Student: A cysteine stands out at this site, one that helps hold the catalytic metal of the target, bacterial peptide deformylase.

The target sequence is MAILKIAQMGNPVLRRKADPVPVKSIKSPMVQRFIDDLVETMREYHGVGLAAPQVHESLQVLVIEAQENPRYPQVPNIPLTVLINPTVELVSQDMEQDWEGCLSIPDIRGKVPRHREVRVRAYDREGKPLDFSAKDFFARVIQHESDHLQGILFLDRMPRLDTLTYLAEYQRYWVKE

The starting 75-residue minibinder is DEDLEPLTPEEQEQLFRLLEKTLKRFKFQGIDPNEPLFQEVRQVLREMREQGYTPELMKRGQKAFKRGWAVTAQF

Folding the sequences together gives this model.
């Protein structure tokens, strides 16, 4: 398994619409090795999610994983999730602002409005169809990662830029006890 | 009051590992080692190694983990 290079904002790959993975190719050794590498890259950089364009691959593949700790409900708990060729339907008009960061935009944080509930259709890494609803933090990460597949960065979703913040300032003034 | 429910030994070990990951995230993201939260995570880990998992140390650890996660979470 390899740790892949992260594409930084300004790289044209992050602004391109990603290509679908042919469903019959999902289980191929090449796609499976890529999925493994994407997961290991997300884990190495301690990310909550990672999309294929962020590692210079213009493919509709994204991975999500948050801390698997049922005792700490104050932090999100999302088991490893692989979505291939996802379609995201915005179910709720109800939106919530919360802080986001992106591995492709290092050192930057911002408050981003996201829909509180989405419905997702995709394929898993075994090539089986998925159809599920996601809420709250899980919905937020899905929207963030699926935006990468459309060439959209979280900065594009901010209606105002007044919460755009460097990490040091974010830590000192916005992360409270 | 959630602060009164003790963690199991397995959960205590898990909190220790989560704090170790938090420190790695701080280092990776270039957070200044002199920042109070960085020092608190480092200090809690040191005390856990020296004193074990006392109830007060677990409470400090849970708070430090929550704050460290909020600082370092990236999508």
């Amino acid at each position: 398994m390899a740790i892949l290079k992260i594409a930084q904002m300004g790289n044209p790959v992050l602004r391109r619409k990603a290509d679908p993975v042919p469903v019959k190719s999902i289980k191929s050794p090449m796609v499976q090795r890529f999925i493994d590498d994407l997961v290991e890259t997300m884990r190495e950089y301690h990310g909550v999610g990672l999309a294929a364009p962020q590692v210079h691959e213009s493919l509709q593949v994204l991975v999500i994983e948050a801390q698997e700790n049922p005792r700490y409900p104050q932090v999100p708990n999302i088991p490893l999730t692989v979505l291939i060729n996802p379609t995201v339907e915005l179910v709720s008009q109800d939106m919530e602002q919360d802080w986001e960061g992106c591995l492709s935009i290092p050192d930057i944080r911002g408050k981003v409005p996201r829909h509180r509930e989405v419905r997702v259709r995709a394929y898993d890494r075994e090539g089986k169809p998925l159809d599920f609803s996601a809420k709250d933090f899980f919905a937020r990460v899905i929207q963030h990662e699926s935006d990468h597949l459309q060439g959209i960065l979280f900065l594009d979703r901010m209606p105002r830029l007044d919460t755009l913040t460097y990490l040091a300032e974010y830590q000192r003034y916005w992360v409270k006890e | 009051d959630e602060d009164l429910e003790p963690l199991t030994p397995e959960e205590q070990e898990q909190l220790f590992r989560l704090l170790e990951k938090t420190l790695k995230r701080f280092k990776f993201q270039g957070i200044d080692p002199n920042e109070p939260l960085f020092q608190e995570v480092r200090q809690v880990l040191r005390e856990m190694r020296e004193q074990g998992y006392t109830p007060e140390l677990m409470k400090r650890g849970q708070k430090a983990f929550k704050r460290g996660w909020a600082v370092t979470a990236q999508f």

Tutor: That is the target's Cys102. Every structure and outcome here reflects a model's prediction of the interface, not an experiment. Mutations are in the binder, and their contact partners belong to the target. Each variant is compared with the baseline, the best design so far.

Student: What about p.Glu5Phe, p.Leu15Met, p.Glu35Asp and p.Lys66Phe? The glutamates pair with Arg71 and Arg172 respectively, Leu15 touches Tyr72, and Lys66 touches the target's Gln74.

Tutor: The predicted effect is negative. Met15 keeps Tyr72, Phe66 adds Val75 and Asp35 hydrogen-bonds to Gln171, but both salt bridges disappear, which may outweigh the added packing.

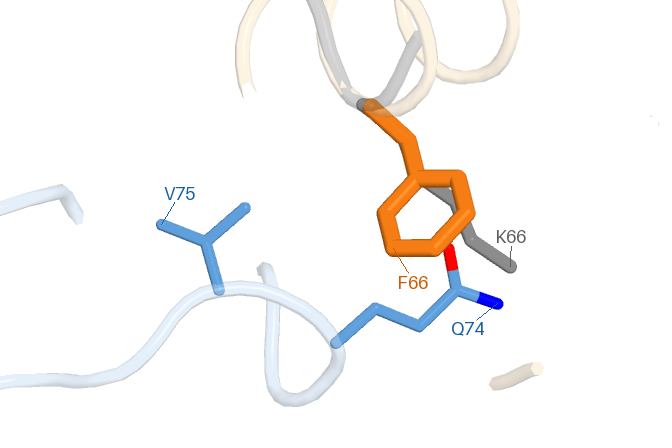
Mutation p.Lys66Phe beside target Gln74 and Val75, with the old side chain gray, the new one orange and target residues blue. Only one of the repeated predictions is pictured each time, with dashes for its possible hydrogen bonds; the description keeps to bonds found in a majority of the models.

Student: And p.Glu11Trp, p.Trp69Ile and p.Gln74Tyr? Glu11 pairs with Arg71, and Trp69 covers Val75, Pro76 and Phe137. In the binder's tail, Gln74 hydrogen-bonds to the Val48 and Cys102 backbones.

Tutor: Strongly negative: the model cannot place the binder reliably. Tyrosine may crowd the Cys102 loop, though any of the three could be responsible.

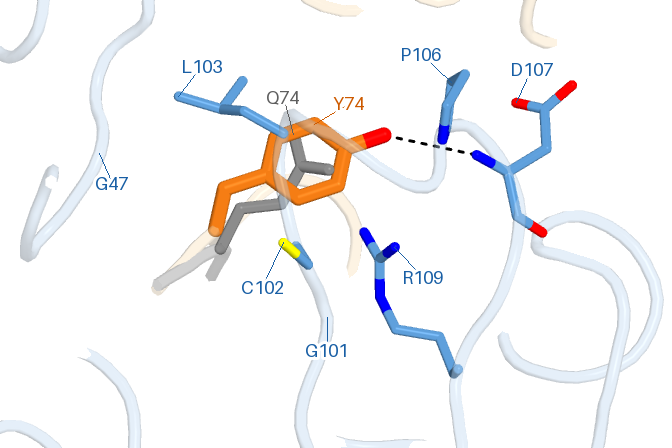
Mutation p.Gln74Tyr near target Gly101, Cys102 and Leu103.

Student: Take p.Ala70Tyr, p.Ala73Glu and p.Phe75Ile. Ala70's backbone bonds to Tyr170, Ala73 grazes Gly101 and Arg109, and Phe75 sits among Glu100, Phe137, Arg140, Val141 and His144.

Tutor: They have a negative predicted effect. Tyr70 meets Val175 without the Tyr170 bond, and Glu73 makes only glancing contacts. Ile75 stays in the pocket but perhaps fills it less well than a flat ring.

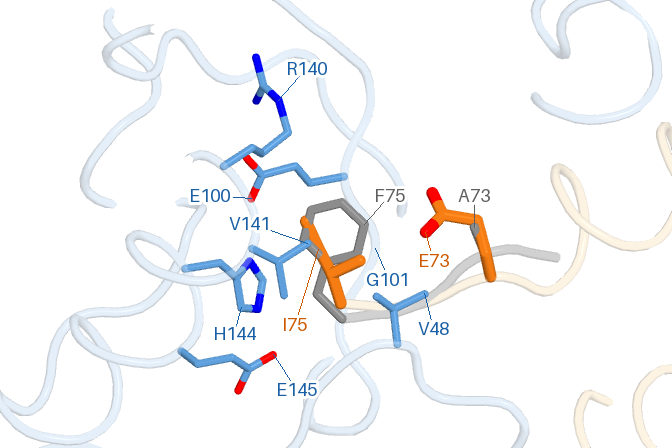
Mutations p.Phe75Ile and p.Ala73Glu near target Val48, Val141 and His144.

Student: How do p.Lys24Glu, p.Arg25Lys and p.Trp69Arg fare? Lys24 skims His46, Arg25 rests on it, and Trp69 covers its nonpolar patch.

Tutor: The prediction is negative. The His46 contacts persist, but Arg69 keeps only Val75. A charged chain probably substitutes poorly for an aromatic ring beside Phe137.

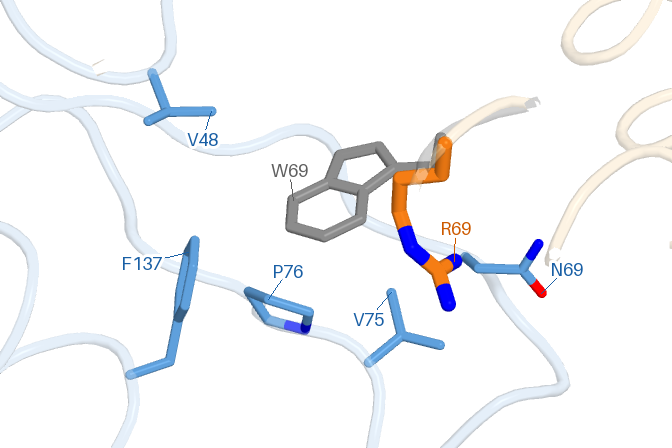
Mutation p.Trp69Arg near target Val75, Pro76 and Phe137.

Student: Consider p.Glu5Phe, p.Lys24Ile and p.Phe75Leu, replacing the residues at Arg71, beside His46 and in the pocket.

Tutor: A large negative effect is predicted, with no dependable binding mode. Leucine may suit the pocket poorly, but it is not tested alone.

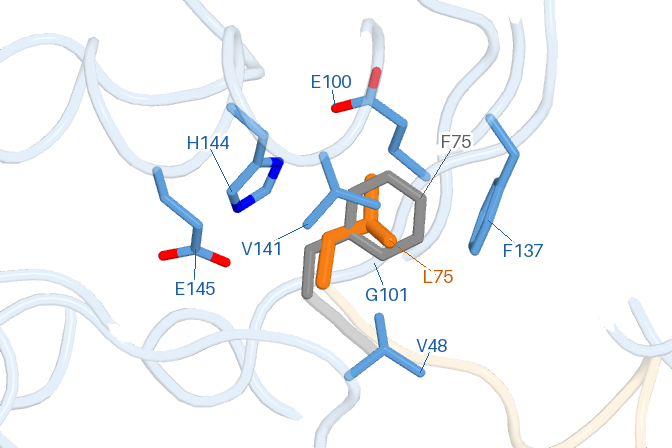
Mutation p.Phe75Leu near target Phe137, Val141 and His144.

Student: What of p.Ile31Gln, p.Glu35Asp and p.Gln74Met? Ile31 lies on Leu167, Glu35 pairs with Arg172, and the binder's Gln74 bonds to Cys102.

Tutor: That variant comes out negative. Gln31 and Asp35 bond to Gln171, giving up Leu167 and Arg172. Met74 touches Cys102 without the hydrogen bond. Each loss could matter.

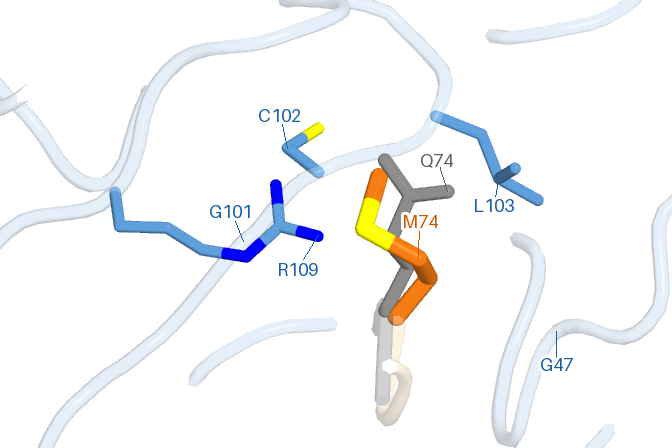
Mutation p.Gln74Met near target Cys102, Leu103 and Arg109.

Student: And p.Glu11Val, p.Arg25Met and p.Phe65Arg, whose original residues meet Arg71, His46 and Val75, respectively?

Tutor: The predicted effect is neutral. Val11 and Arg65 hardly reach the target, while Met25 adds Tyr45. Either the lost contacts matter little or the new packing compensates.

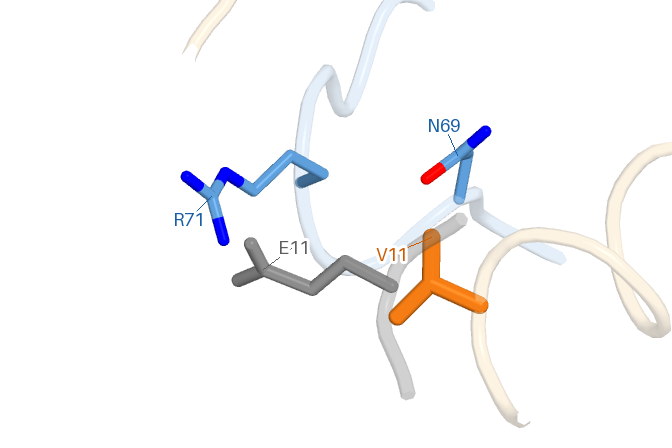
Mutation p.Glu11Val near target Asn69 and Arg71.

Student: Take p.Thr8Ser, p.Gln14Arg and p.Arg25Lys. Thr8 has no stable partner, Gln14 touches Asn69, and Arg25 touches His46.

Tutor: Here the predicted effect is positive, and all three enter the baseline. Their partners are unchanged, so the contacts do not explain the gain.

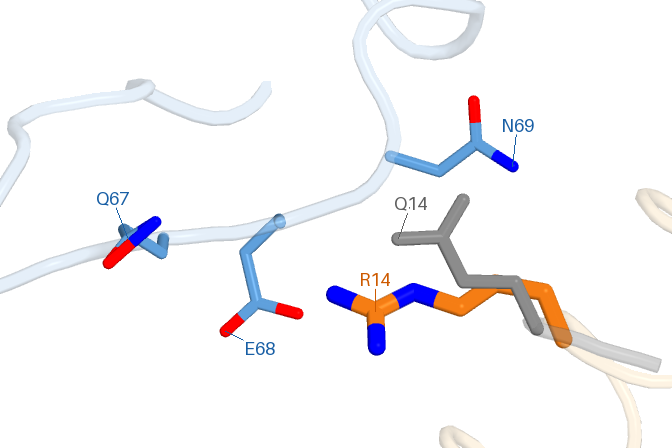
Mutation p.Gln14Arg near target Gln67, Glu68 and Asn69.

Student: What about p.Leu18Trp, p.Phe26Met, p.Gln29Leu and p.Gln62Arg? Leu18 now only brushes Glu68, Asn69 and Tyr72. Phe26 lacks a steady partner, Gln29 bonds to Arg109, and Gln62 touches Tyr72.

Tutor: The prediction is positive, so all four are kept. Trp18 lies against Glu68, Asn69 and Pro73, Arg62 meets Pro73, Leu29 reaches Leu167, and Met26 grazes Gln171. The binder's Arg14 bonds to Pro73's backbone, while Glu11 leaves Arg71. Broader packing plausibly helps, though the credit is shared.

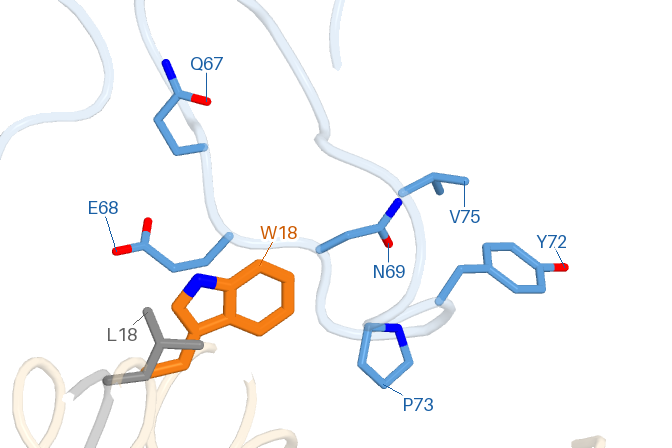
Mutation p.Leu18Trp near target Glu68, Asn69 and Pro73.

Student: Suppose we have p.Arg14Leu, p.Trp18His and p.Ala73Trp. Arg14 and Trp18 both engage Pro73, while Ala73 skims Arg109.

Tutor: Their predicted effect is negative. Trp73 gains Trp99 and Glu100, but Leu14 and His18 both let go of Pro73. A looser hold on that target loop may be the cost.

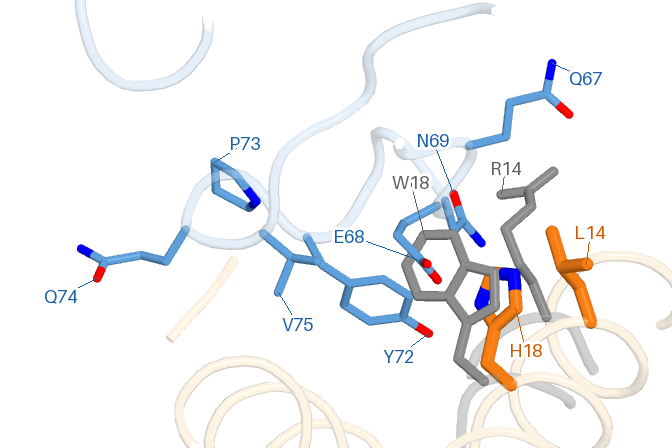
Mutations p.Trp18His and p.Arg14Leu near target Glu68, Asn69 and Pro73.

Student: And p.Lys24Glu, p.Arg49Lys and p.Lys66Arg? Lys24 rests on His46, Arg49 has no lasting contact, and Lys66 grazes Pro70.

Tutor: Essentially no change is predicted, and the baseline stands. Glu24 keeps His46, suggesting either charge is tolerated there; Lys49 and Arg66 find no steady partner.

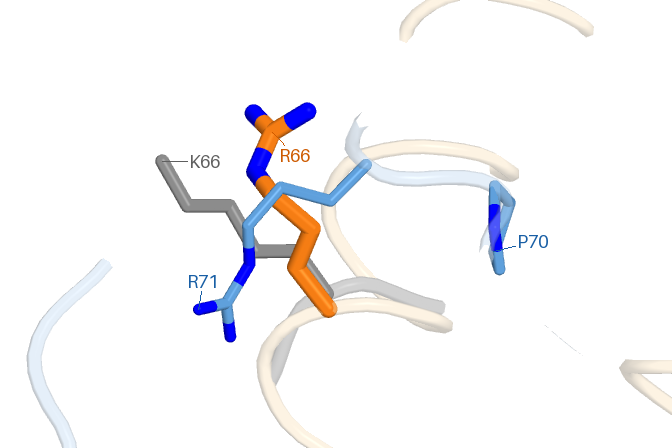
Mutation p.Lys66Arg near target Pro70 and Arg71.

Student: Consider p.Arg67Val, p.Ala70Ile and p.Phe75Asp. Arg67 touches Val175 and Glu177, Ala70 meets Tyr170 and Val175, and Phe75 fills the pocket.

Tutor: The predicted effect is sharply negative, leaving no trustworthy placement. Burying a carboxylate in a largely nonpolar pocket near the target's Glu145 is a likely cause, though not an isolated one.

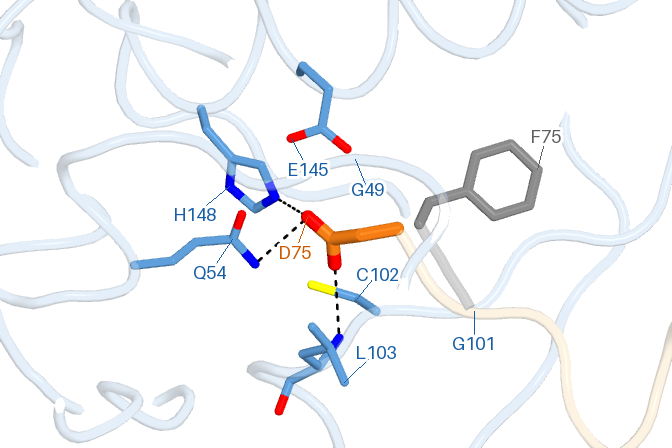
Mutation p.Phe75Asp near target Cys102, Glu145 and His148.

Student: How about p.Leu7His, p.Ala70Leu and p.Gln74Arg? Leu7 touches Pro73, Ala70 meets Tyr170 and Val175, and the binder's Gln74 contacts Val48 and Leu103.

Tutor: This is predicted to be negative. His7 disengages, while Leu70 retains both partners. Arg74 bonds to Tyr45's backbone but sits close to Arg109, so repulsion may contribute.

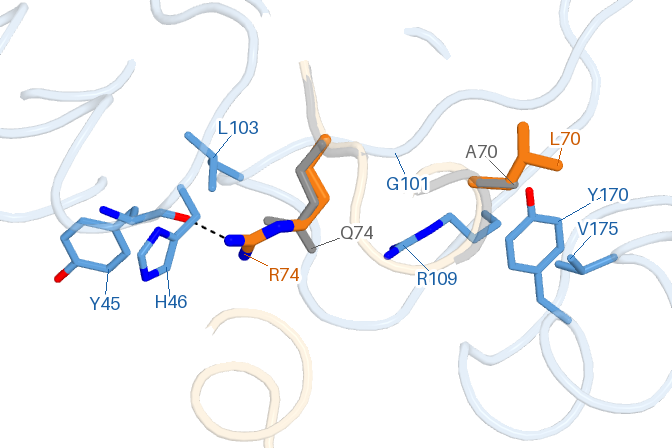
Mutations p.Gln74Arg and p.Ala70Leu near target Tyr45, Arg109 and Tyr170.

Student: Then p.Lys25Met, p.Arg62Gln, p.Ala73Leu and p.Gln74Glu? Lys25 pairs with Glu68, Arg62 touches Pro73, Ala73 skims Arg109, and the binder's Gln74 lies against Leu103.

Tutor: The predicted effect is large and negative. Glu74 does pair with Arg109, and Leu73 reaches Val48 and Phe137. But Met25 forfeits the Glu68 salt bridge, and binder positions 14, 18 and 62 all lose Pro73. Those losses, or the cost of burying a charge, may dominate.

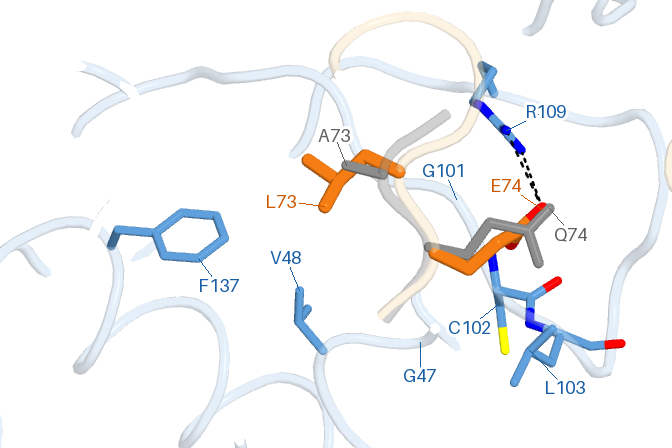
Mutations p.Gln74Glu and p.Ala73Leu near target Val48, Arg109 and Phe137.

Student: What about p.Trp18Leu, p.Phe65Tyr and p.Trp69Arg? These rings cover the target loop from Glu68 to Pro73, and Trp69 also reaches Phe137.

Tutor: Together they are strongly negative in the prediction. Leu18 shifts to Gln67 and Pro70, while Tyr65 and Arg69 only brush the loop. Losing broad aromatic packing is the probable reason.

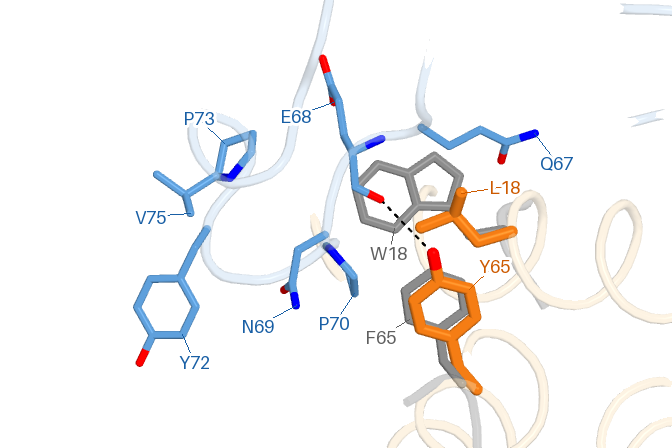
Mutations p.Trp18Leu and p.Phe65Tyr near target Glu68, Pro70 and Pro73.

Student: Take p.Lys24Glu, p.Arg46Glu and p.Ala73Val. Lys24 touches His46, the binder's Arg46 has no stable partner, and Ala73 skims Arg109.

Tutor: A positive effect is predicted, and all three join the baseline. Glu24 keeps His46, Glu46 stays unengaged, and Val73 settles against Val48. That compact nonpolar contact may help, as might the shift in overall charge.

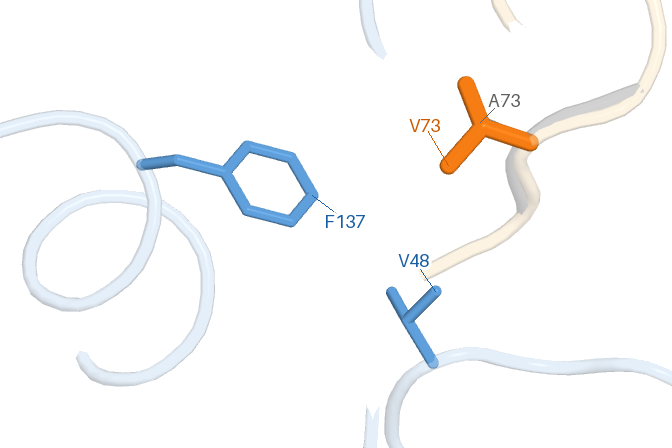
Mutation p.Ala73Val near target Val48 and Phe137.

Student: And p.Val44Leu, p.Arg49Lys and p.Lys66Arg? Of the old residues, only Lys66 approaches the target, at Pro70 and Glu177.

Tutor: The predicted effect is negligible, so none is kept. Arg66 leans on Pro70 and the others remain off the interface, as one might expect of conservative, peripheral changes.

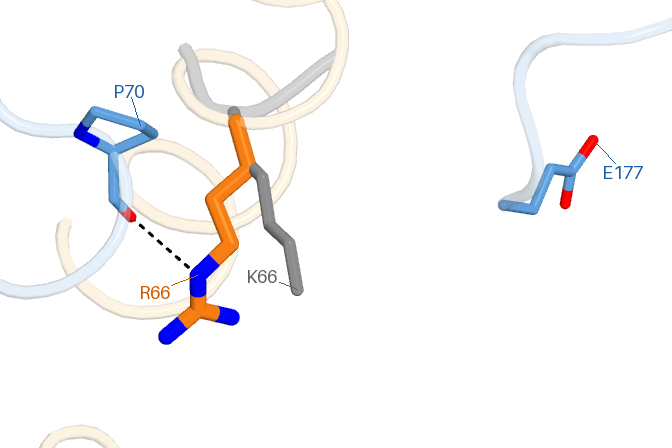
Mutation p.Lys66Arg near target Pro70 and Glu177.

Student: How do p.Glu24Asn, p.Leu29Phe and p.Arg62Gln fare? Glu24 touches His46, Leu29 lies on Leu167, and Arg62 grazes Pro73.

Tutor: They come out negative. Asn24 loses His46, Phe29 trades Leu167 for His46, and Gln62 moves to Tyr72. The binder's Lys25 also loses its Glu68 salt bridge, so several weakened contacts may add up.

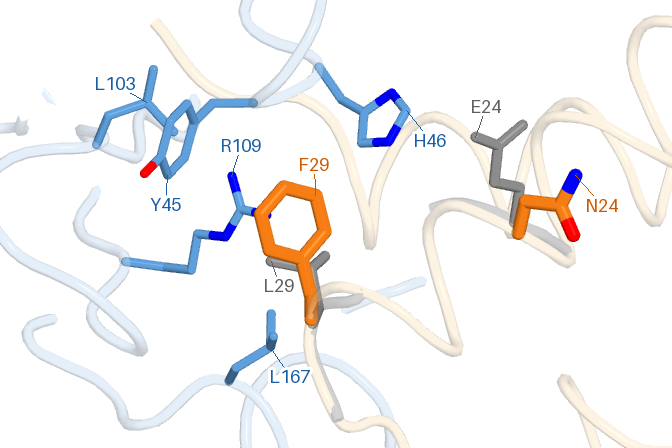
Mutations p.Leu29Phe and p.Glu24Asn near target Tyr45, His46 and Leu167.

Student: Which design is best overall?

Tutor: The baseline carrying p.Thr8Ser, p.Gln14Arg, p.Leu18Trp, p.Lys24Glu, p.Arg25Lys, p.Phe26Met, p.Gln29Leu, p.Arg46Glu, p.Gln62Arg and p.Ala73Val. Its predicted effect relative to the start is strongly positive, and its interface is modelled with confidence.

Its sequence is DEDLEPLSPEEQERLFRWLEKTLEKMKFLGIDPNEPLFQEVRQVLEEMREQGYTPELMKRGRKAFKRGWAVTVQF

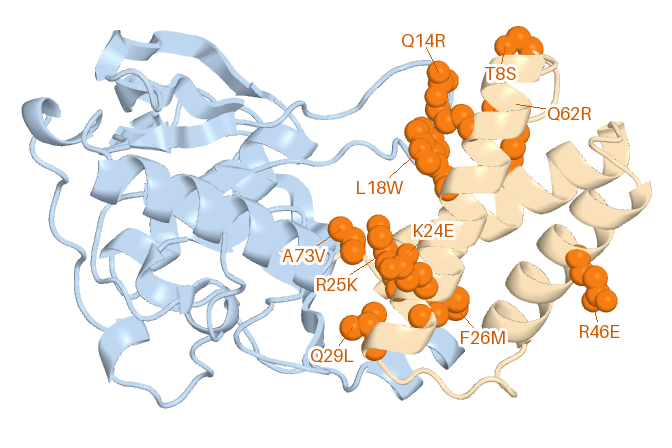
The whole final complex, with the target pale blue, the binder pale orange and side chains that differ from the start as orange spheres.

Student: So what does this target want from a binder?

Tutor: The predictions favor a tail with Phe75 in the pocket lined by Phe137, Val141 and His144, neutral Gln74 beside Leu103, and compact Val73 against Val48. Backbone hydrogen bonds to Val48, Gly101, Arg109 and Tyr170 position this end of the binder.

Around it, they favor aromatic Trp18, Phe65 and Trp69 on the target's Glu68 to Pro70 loop, and aliphatic Leu29 and Ile31 on Leu167. The binder's Lys25 and Glu35 supply complementary charges for Glu68 and Arg172.

They argue against replacing the binder's Phe75 or Gln74, putting arginine at 69, or shrinking Trp18. Since mutations always come in groups, these preferences are inferences, and real binding remains unknown.